# Mutational notes on a nanobody against a ProQ/FinO domain-containing protein

The target is a ProQ/FinO domain-containing protein from *Methylosinus*, and the binder is a nanobody. Residues are numbered sequentially along each chain.

Target sequence: MIAGSPRVDLDGVVRAAITSEEIGQAERLLLEFESRARSRKIPASESHAVLAELVMSFPACFKPRDVRGRPAVAIGIHSDILERRPDLDLPKVRKALWVYVTGLDYLRGMIPGAPRIDLDGAVTQFVTEQEATNAKRRLAFLRDRIKAARVVADGKA

Starting nanobody, the first incumbent: QVQLVESGGGPVEAGGSLRLSCAASGRTSSIAIMAWFRQAPGKEREFLSVLALRNGLTSIADSVKGRFTMSRDPAKITVYLQMNGLKPEDTAVYYCAAYSEEAIGYWYGGGGLLDWGQGTQVTVSS

In silico complex, binder last:
């Protein structure tokens, strides 16, 4: 569902004309909404193939599982990926990035002042204190989920 | 194999200023990032500021924003921390840290830093 349904004036009259810029903005918002909705339905196994492709295409930015440490990535990296690889499916890229940035190895590196890198490995930003605090909270939540899953697996007798 | 030497610490009265320096030596050609931290007695090490050497991009912790600034010597691998309006709570050992481009991938284990200086004591009296 897109925000930006047709507007009604103060007198209840529907606006007769929508500019081409407003149409373009509405189309971008709709595309982003649909991409996020589709990405939620993508299984994690499909995200692994896209992650492998991101590591191959942008090895200065994305690290494989056998390399310790995952530098924080630049804010908005998905847009940069699609500029360089417009052939990739945005919902699958969003899912792959979500898996990557919510993993333990990535979250452990979200400390204040840690560099954020672009697709070419250049430092473009630094992790803020707020972002580090948010990452610490997400780490605690993820650890609790892992503990709960282990209890369920162990208790299936 | 990078050696970092901090200097410029010492006693100072509240409201005063100090300028800390950190000179890097050894295999300095690969250094990408330099940073300042501090550690007060009984507290965890606290991030203060960071600077990317290639482009001069900096960041500074909210707790000291407006009072502390980080800069570099463009001619050599030396960074500075200018500390103004010092308060007794700024009393700590101040540490310099350096990261190589190769170490950025290892940032995250054990604090993520490859090389640390020995620290310089700053003591702010009231």
């Amino acid at each position: 569902m897109i925000a930006g349904s047709p507007r009604v004036d103060l007198d209840g009259v529907v606006r007769a004309a929508i500019t081409s810029e407003e149409i373009g903005q509405a189309e971008r918002l709709l595309l982003e909404f649909e991409s996020r909705a589709r990405s939620r339905k993508i299984p994690a196994s499909e995200s692994h193939a896209v992650l492998a492709e991101l590591v191959m295409s942008f090895p200065a930015c994305f690290k494989p599982r056998d390399v310790r440490g995952r530098p924080a990535v630049a804010i908005g990296i998905h847009s940069d990926i699609l500029e360089r690889r417009p052939d990739l499916d945005l919902p699958k890229v969003r899912k792959a990035l979500w898996v990557y940035v919510t993993g333990l190895d990535y979250l452990r590196g979200m400390i204040p002042g840690a560099p954020r890198i672009d697709l070419d490995g250049a430092v473009t930003q630094f992790v803020t204190e707020q972002e580090a605090t948010n990452a610490k909270r997400r780490l605690a939540f993820l650890r609790d989920r892992i503990k709960a899953a282990r209890v369920v697996a162990d208790g299936k007798a | 194999q990078v050696q970092l030497v901090e200097s410029g610490g010492g006693p100072v009265e509240a409201g005063g200023s100090l300028r800390l320096s950190c000179a890097a030596s050894g295999r300095t050609s690969s250094i990408a990032i330099m940073a300042w931290f501090r550690q007060a007695p009984g507290k965890e090490r606290e991030f203060l500021s960071v600077l990317a050497l290639r482009n001069g991009l900096t960041s500074i912790a909210d707790s000291v924003k407006g009072r502390f600034t980080m800069s570099r010597d463009p001619a050599k691998i030396t960074v500075y921390l200018q500390m103004n309006g010092l308060k007794p709570e700024d009393t700590a050992v101040y540490y310099c840290a350096a990261y190589s481009e190769e170490a950025i991938g290892y940032w995250y284990g054990g604090g993520g830093l490859l090389d640390w200086g020995q620290g310089t004591q700053v003591t702010v009296s009231s």

All structures and binding effects here are computed, not measured, and may be wrong.

## The CDR3 tip and the target's arginines

Candidate 1 carries two neighbouring CDR3 mutations, Y108G and G109F. Computed binding goes up, and both mutations are carried forward in the new incumbent. In the start, the binder's Y108 lies against G69, R108 and G109 of the target, while the binder's G109 has no lasting contact. Afterwards G108 only grazes the target's R108, G109 and I111, and F109 covers R68 and R108. The aromatic ring has in effect moved one position along the loop. A flat ring suits the long side chains of arginines, which may be part of the gain. The binder's G105 also gains a backbone-to-backbone hydrogen bond with the target's R70, and the two mutations are not separated.

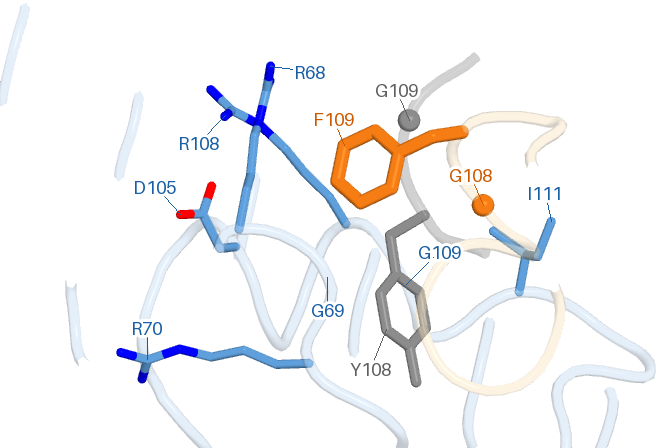
Close-up of Y108G and G109F, with the old side chains gray, the new ones orange and target residues including R68, R70 and R108 blue. In every panel, a dashed line is a polar contact in that particular model; the description keeps to bonds found in a majority of the models.

## CDR1 and CDR3 around P115

Candidate 2 makes the CDR1 mutation I33V. Computed binding hardly moves, and the incumbent stays. Isoleucine and valine both rest against P115, in a strand of the target. Valine is slightly smaller but just as greasy, which probably explains the tie. Two CDR3 contacts disappear from the model, I104 against V123 and a hydrogen bond from the W107 side chain to the backbone of P112, without a visible penalty.

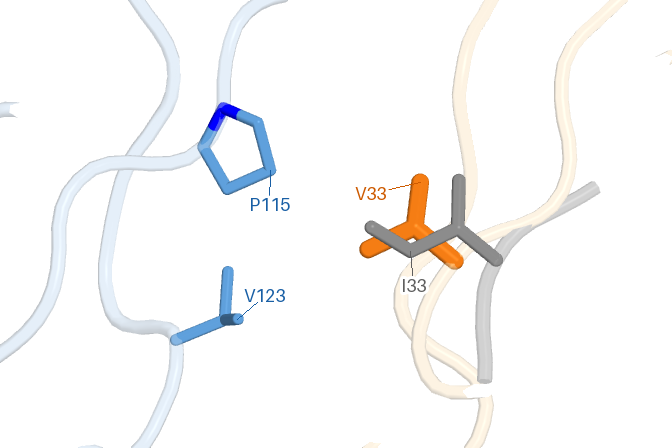
Close-up of I33V in CDR1, with target residues P115 and V123.

Candidate 3 places a different side chain at the same position, I33N. Here computed binding drops sharply, so the incumbent is kept. I33 sits against the target's P115, but the model gives no dependable placement for N33, and its new contacts cannot be read. The likely problem is polarity: asparagine brings a group that prefers water to a greasy contact with proline.

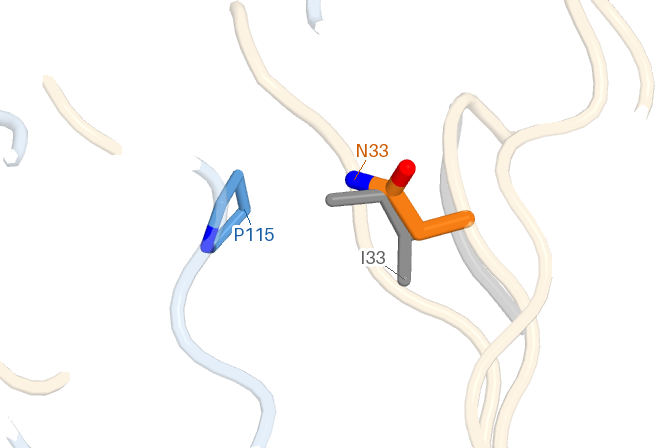
Close-up of I33N, laid onto the earlier design's pose, with target residue P115.

Candidate 4 turns to CDR3 with I104L. There is no clear change in computed binding, and the incumbent remains. I104 touches P71, P115 and V123 of the target. L104 keeps only light contact with the two prolines, and the hydrogen bond from W107 to the backbone of P112 is lost. The contacts look weaker, yet the prediction does not suffer. The two side chains are equally greasy and alike in size, which may be what counts here.

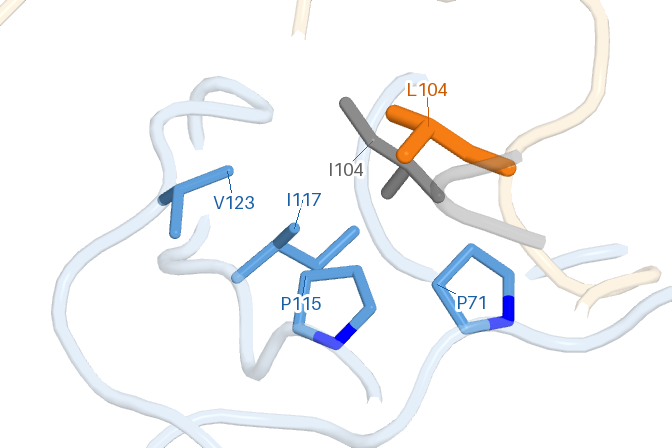
Close-up of I104L in CDR3, with target residues including P71, P115 and V123.

Candidate 5 combines W107Y and F109G, both in CDR3. Computed binding falls a long way, and neither mutation is kept. W107 lies across I111, G113, A114 and P115 of the target, and its side chain hydrogen-bonds to the backbone of P112. Y107 still reaches the same four residues but lacks that hydrogen bond. G109 has no side chain to cover R68 and R108, as F109 did. The modelled pose also shifts, and the binder's D62 no longer rests against the target's E129. Losing aromatic surface at both positions is a plausible cause, though the pair cannot be split.

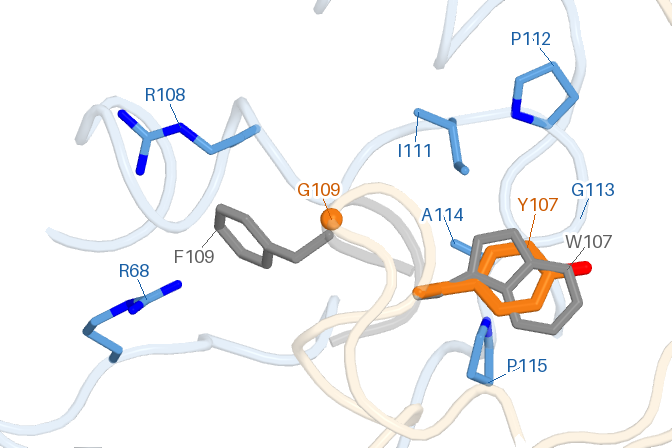
Close-up of W107Y and F109G, with target residues including R68, R108, P112 and P115.

## CDR2 and CDR3 along the V123 to F126 edge

Candidate 6 pairs A52V in CDR2 with F109L in CDR3. The result is a large fall in computed binding, and the incumbent is unchanged. In the incumbent, A52 sits against V123 and F109 against R68 and R108, all on the target. The model finds no trustworthy placement for the double mutant, so its contacts say nothing. Leucine is greasy but has no ring to lay against the arginines, and valine adds bulk where alanine is small. Either could matter, and the pair does not show which.

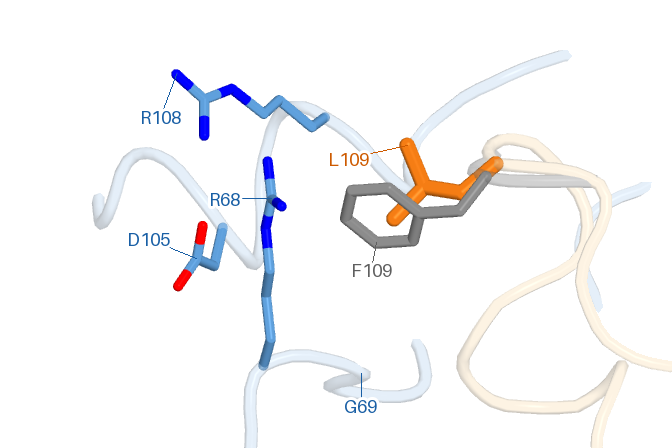
Close-up of F109L, laid onto the earlier design's pose, with target residues including R68 and R108.

Candidate 7 changes one residue near the end of CDR3, L114A. Computed binding goes up, and L114A joins Y108G and G109F in the new incumbent. Neither L114 nor A114 has a lasting contact with the target, and the one recorded difference is a loss, I104 against the target's V123. The contacts therefore do not explain the gain. An effect within the nanobody itself is possible but is not shown.

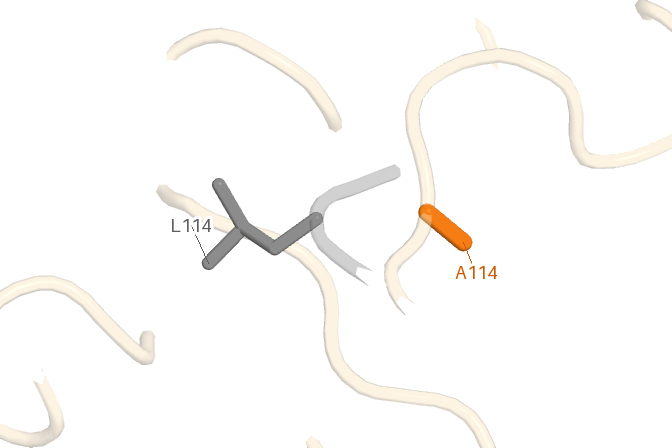
Close-up of L114A, with the old binder laid onto the new pose and no target residue close enough to be drawn.

Candidate 8 carries L57I in CDR2. Computed binding stays level, and so does the incumbent. L57 lies against T124 and F126 in a strand of the target. I57 keeps both and adds V123 in the adjoining loop. The two side chains are the same size and equally greasy, so a near tie is unsurprising.

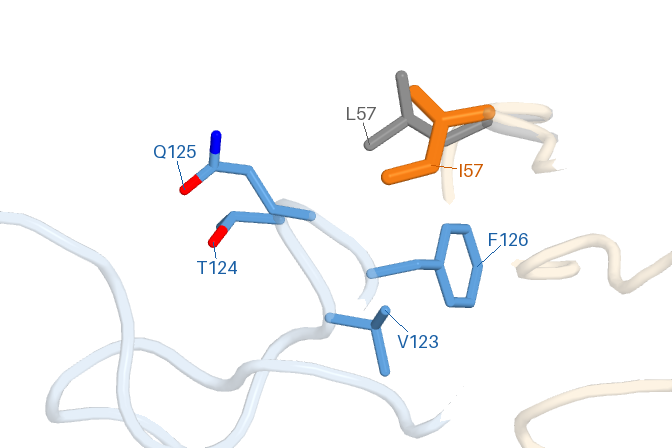
Close-up of L57I in CDR2, with target residues including V123, T124 and F126.

## The CDR3 stretch beside G69 to P71

Candidate 9 has the CDR3 mutation G105I. Computed binding goes down, and the incumbent holds. The backbone hydrogen bond between position 105 and the target's R70 survives, and I105 even gains contact with P71. More contact does not bring better predicted binding here. Perhaps the bulky side chain strains a stretch of loop that glycine lets sit close to the target.

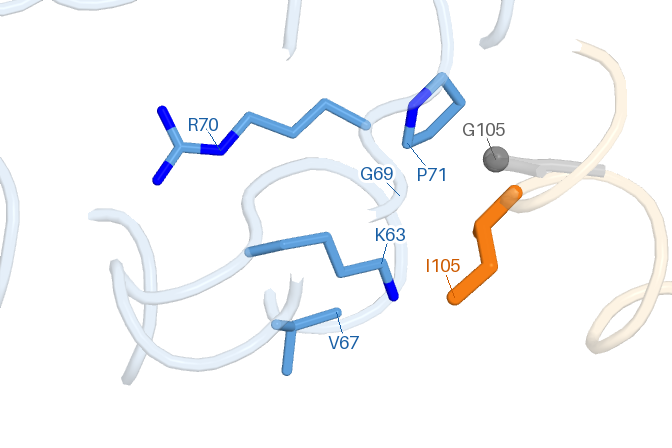
Close-up of G105I in CDR3, with target residues including R70 and P71.

Candidate 10 goes back to CDR1 with I33L. Computed binding is essentially unchanged, and the incumbent stays. L33 meets the target's P115 just as I33 does. With valine also level and asparagine far behind, greasiness appears to matter more at this position than exact shape.

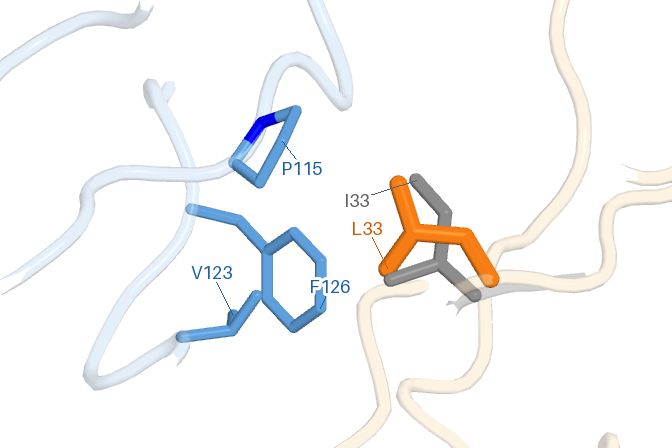
Close-up of I33L in CDR1, with target residues including P115 and F126.

Candidate 11 joins V50L in CDR2 to Y106F in CDR3. Computed binding falls steeply, and both mutations are dropped. V50 rests against the target's G113 and F126, and Y106 against G69. No reliable placement emerges for the mutant, so its new contacts are unknown. Leucine is larger than valine, and phenylalanine lacks tyrosine's hydroxyl group; either change might contribute.

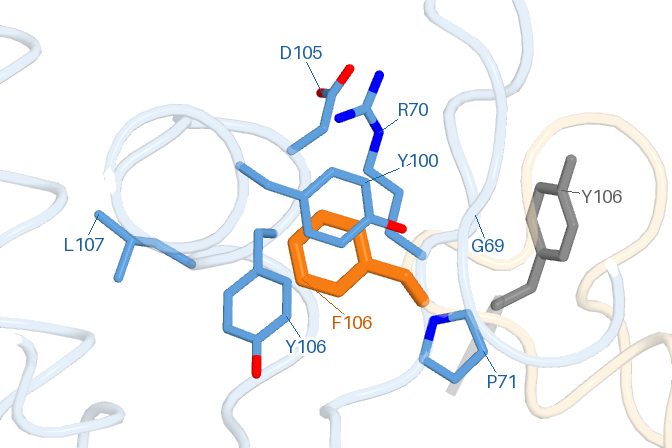
Close-up of Y106F, laid onto the earlier design's pose, with target residues including G69, R70 and P71.

## CDR2 and the centre of CDR3

Candidate 12 brings V50I and T58S together in CDR2. Computed binding goes down, and the incumbent is retained. I50 keeps F126 of the target but exchanges G113 for P115. Position 58 just brushes F126 with either side chain. The extra bulk at position 50 may fit less well beside G113, though T58S cannot be cleared of a part.

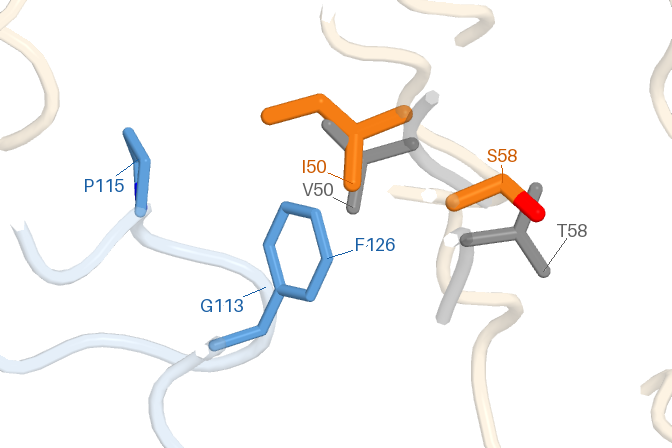
Close-up of V50I and T58S in CDR2, with target residues G113, P115 and F126.

Candidate 13 repeats W107Y and F109G, now in the incumbent that contains L114A. Computed binding is again lower, and the incumbent stands. Y107 still covers I111, G113, A114 and P115 of the target but loses the hydrogen bond to the backbone of P112, and G109 leaves R68 and R108 uncovered. As before, the smaller ring and the missing ring are both plausible causes.

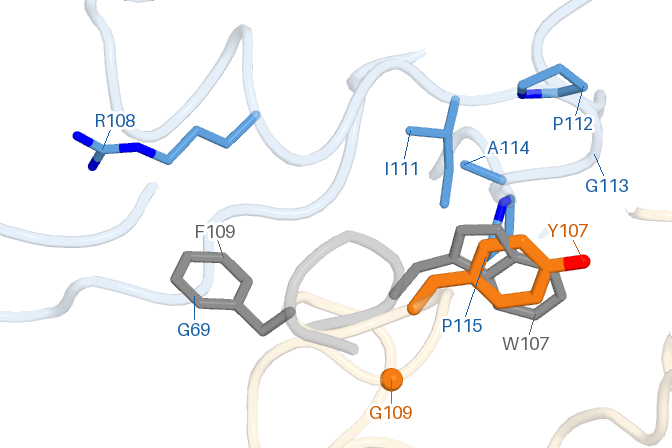
Close-up of W107Y and F109G, with target residues including R108, P112 and P115.

Candidate 14 changes CDR3 at two places, E101S and W107T. Computed binding drops, and neither mutation is adopted. Position 101 has no lasting target contact before or after. T107 has none either, so everything W107 held is gone. F109 now also touches I111, G113 and A114, while the backbone hydrogen bond from G105 to the target's R70 disappears. Threonine is too small and polar to replace tryptophan's broad greasy face, the likeliest reason for the drop, though E101S was not tried alone.

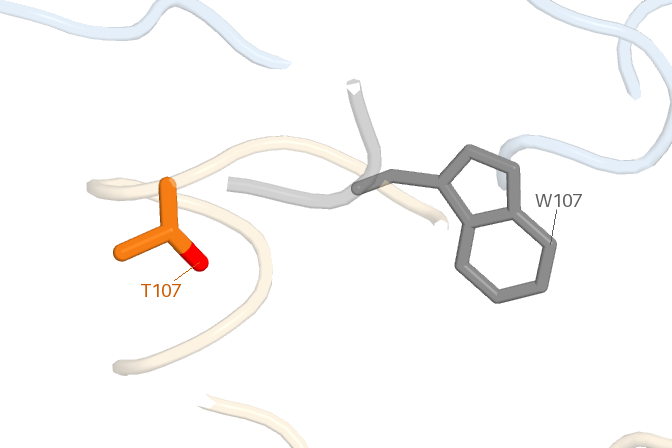
Close-up of W107T, with the old binder laid onto the new pose and no target residue close enough to be drawn.

Candidate 15 combines I33V in CDR1 with F109Y in CDR3. Computed binding goes up, and both mutations enter the incumbent. V33 keeps the contact with P115. Y109 still covers the target's R68 and R108, and its side chain adds a hydrogen bond to the backbone of R68. That polar contact, made without giving up the ring, may account for the gain. I33V alone made no clear difference earlier, which points towards F109Y, but that test came before L114A was present.

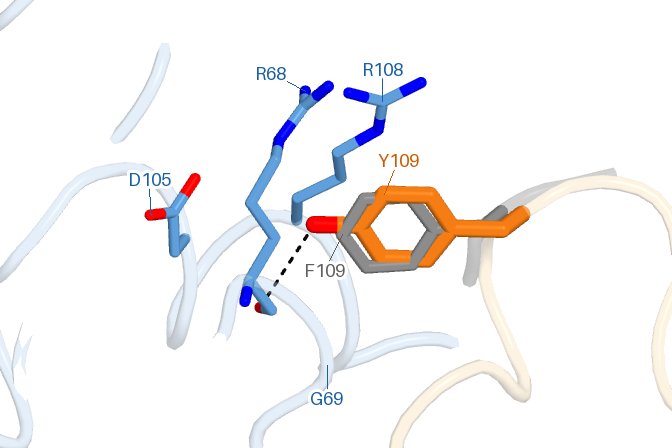
Close-up of F109Y in CDR3, with target residues including R68 and R108.

Candidate 15 is the best of the series, and its computed binding is far above that of the start. It differs from the start by I33V, Y108G, G109Y and L114A.

Best nanobody: QVQLVESGGGPVEAGGSLRLSCAASGRTSSIAVMAWFRQAPGKEREFLSVLALRNGLTSIADSVKGRFTMSRDPAKITVYLQMNGLKPEDTAVYYCAAYSEEAIGYWGYGGGLADWGQGTQVTVSS

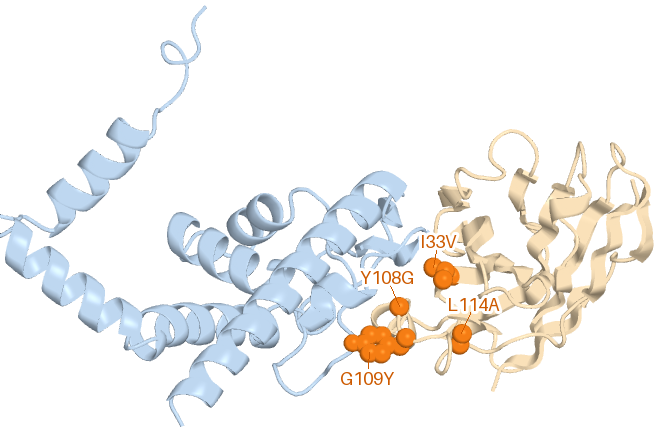
The whole complex, with the target pale blue, the binder pale orange and the side chains that differ from the start shown as orange spheres.

## What this target wants from a binder

The predictions favor a greasy centre flanked by an aromatic contact on the arginines. At position 33, valine, isoleucine and leucine all serve against P115, whereas asparagine does not. Position 104 accepts isoleucine or leucine. Tryptophan is favored at 107, where it spans I111 to P115 and hydrogen-bonds to the backbone of P112; tyrosine and threonine did worse there, though always alongside another mutation.

Over R68 and R108, position 109 favors an aromatic side chain, with tyrosine the best seen. Glycine and leucine appeared there only in losing pairs. Glycine is preferred at 105, next to R70. Y106 looks worth keeping beside G69, on the weaker evidence of one paired mutation.

In CDR2, valine at 50 and alanine at 52 are the safer choices, as larger side chains appeared only in losing pairs. Leucine and isoleucine are interchangeable at 57, against T124 and F126. N55, whose side chain hydrogen-bonds to the backbone of V123, was never varied. Nor was D62, whose negative charge lies close to that of E129; a neutral side chain there is an untested idea.

The things to avoid are polar groups facing P115, bulk at position 105 and the loss of the ring over the arginines. The benefit of L114A is a reminder that a residue without target contacts can still alter the prediction.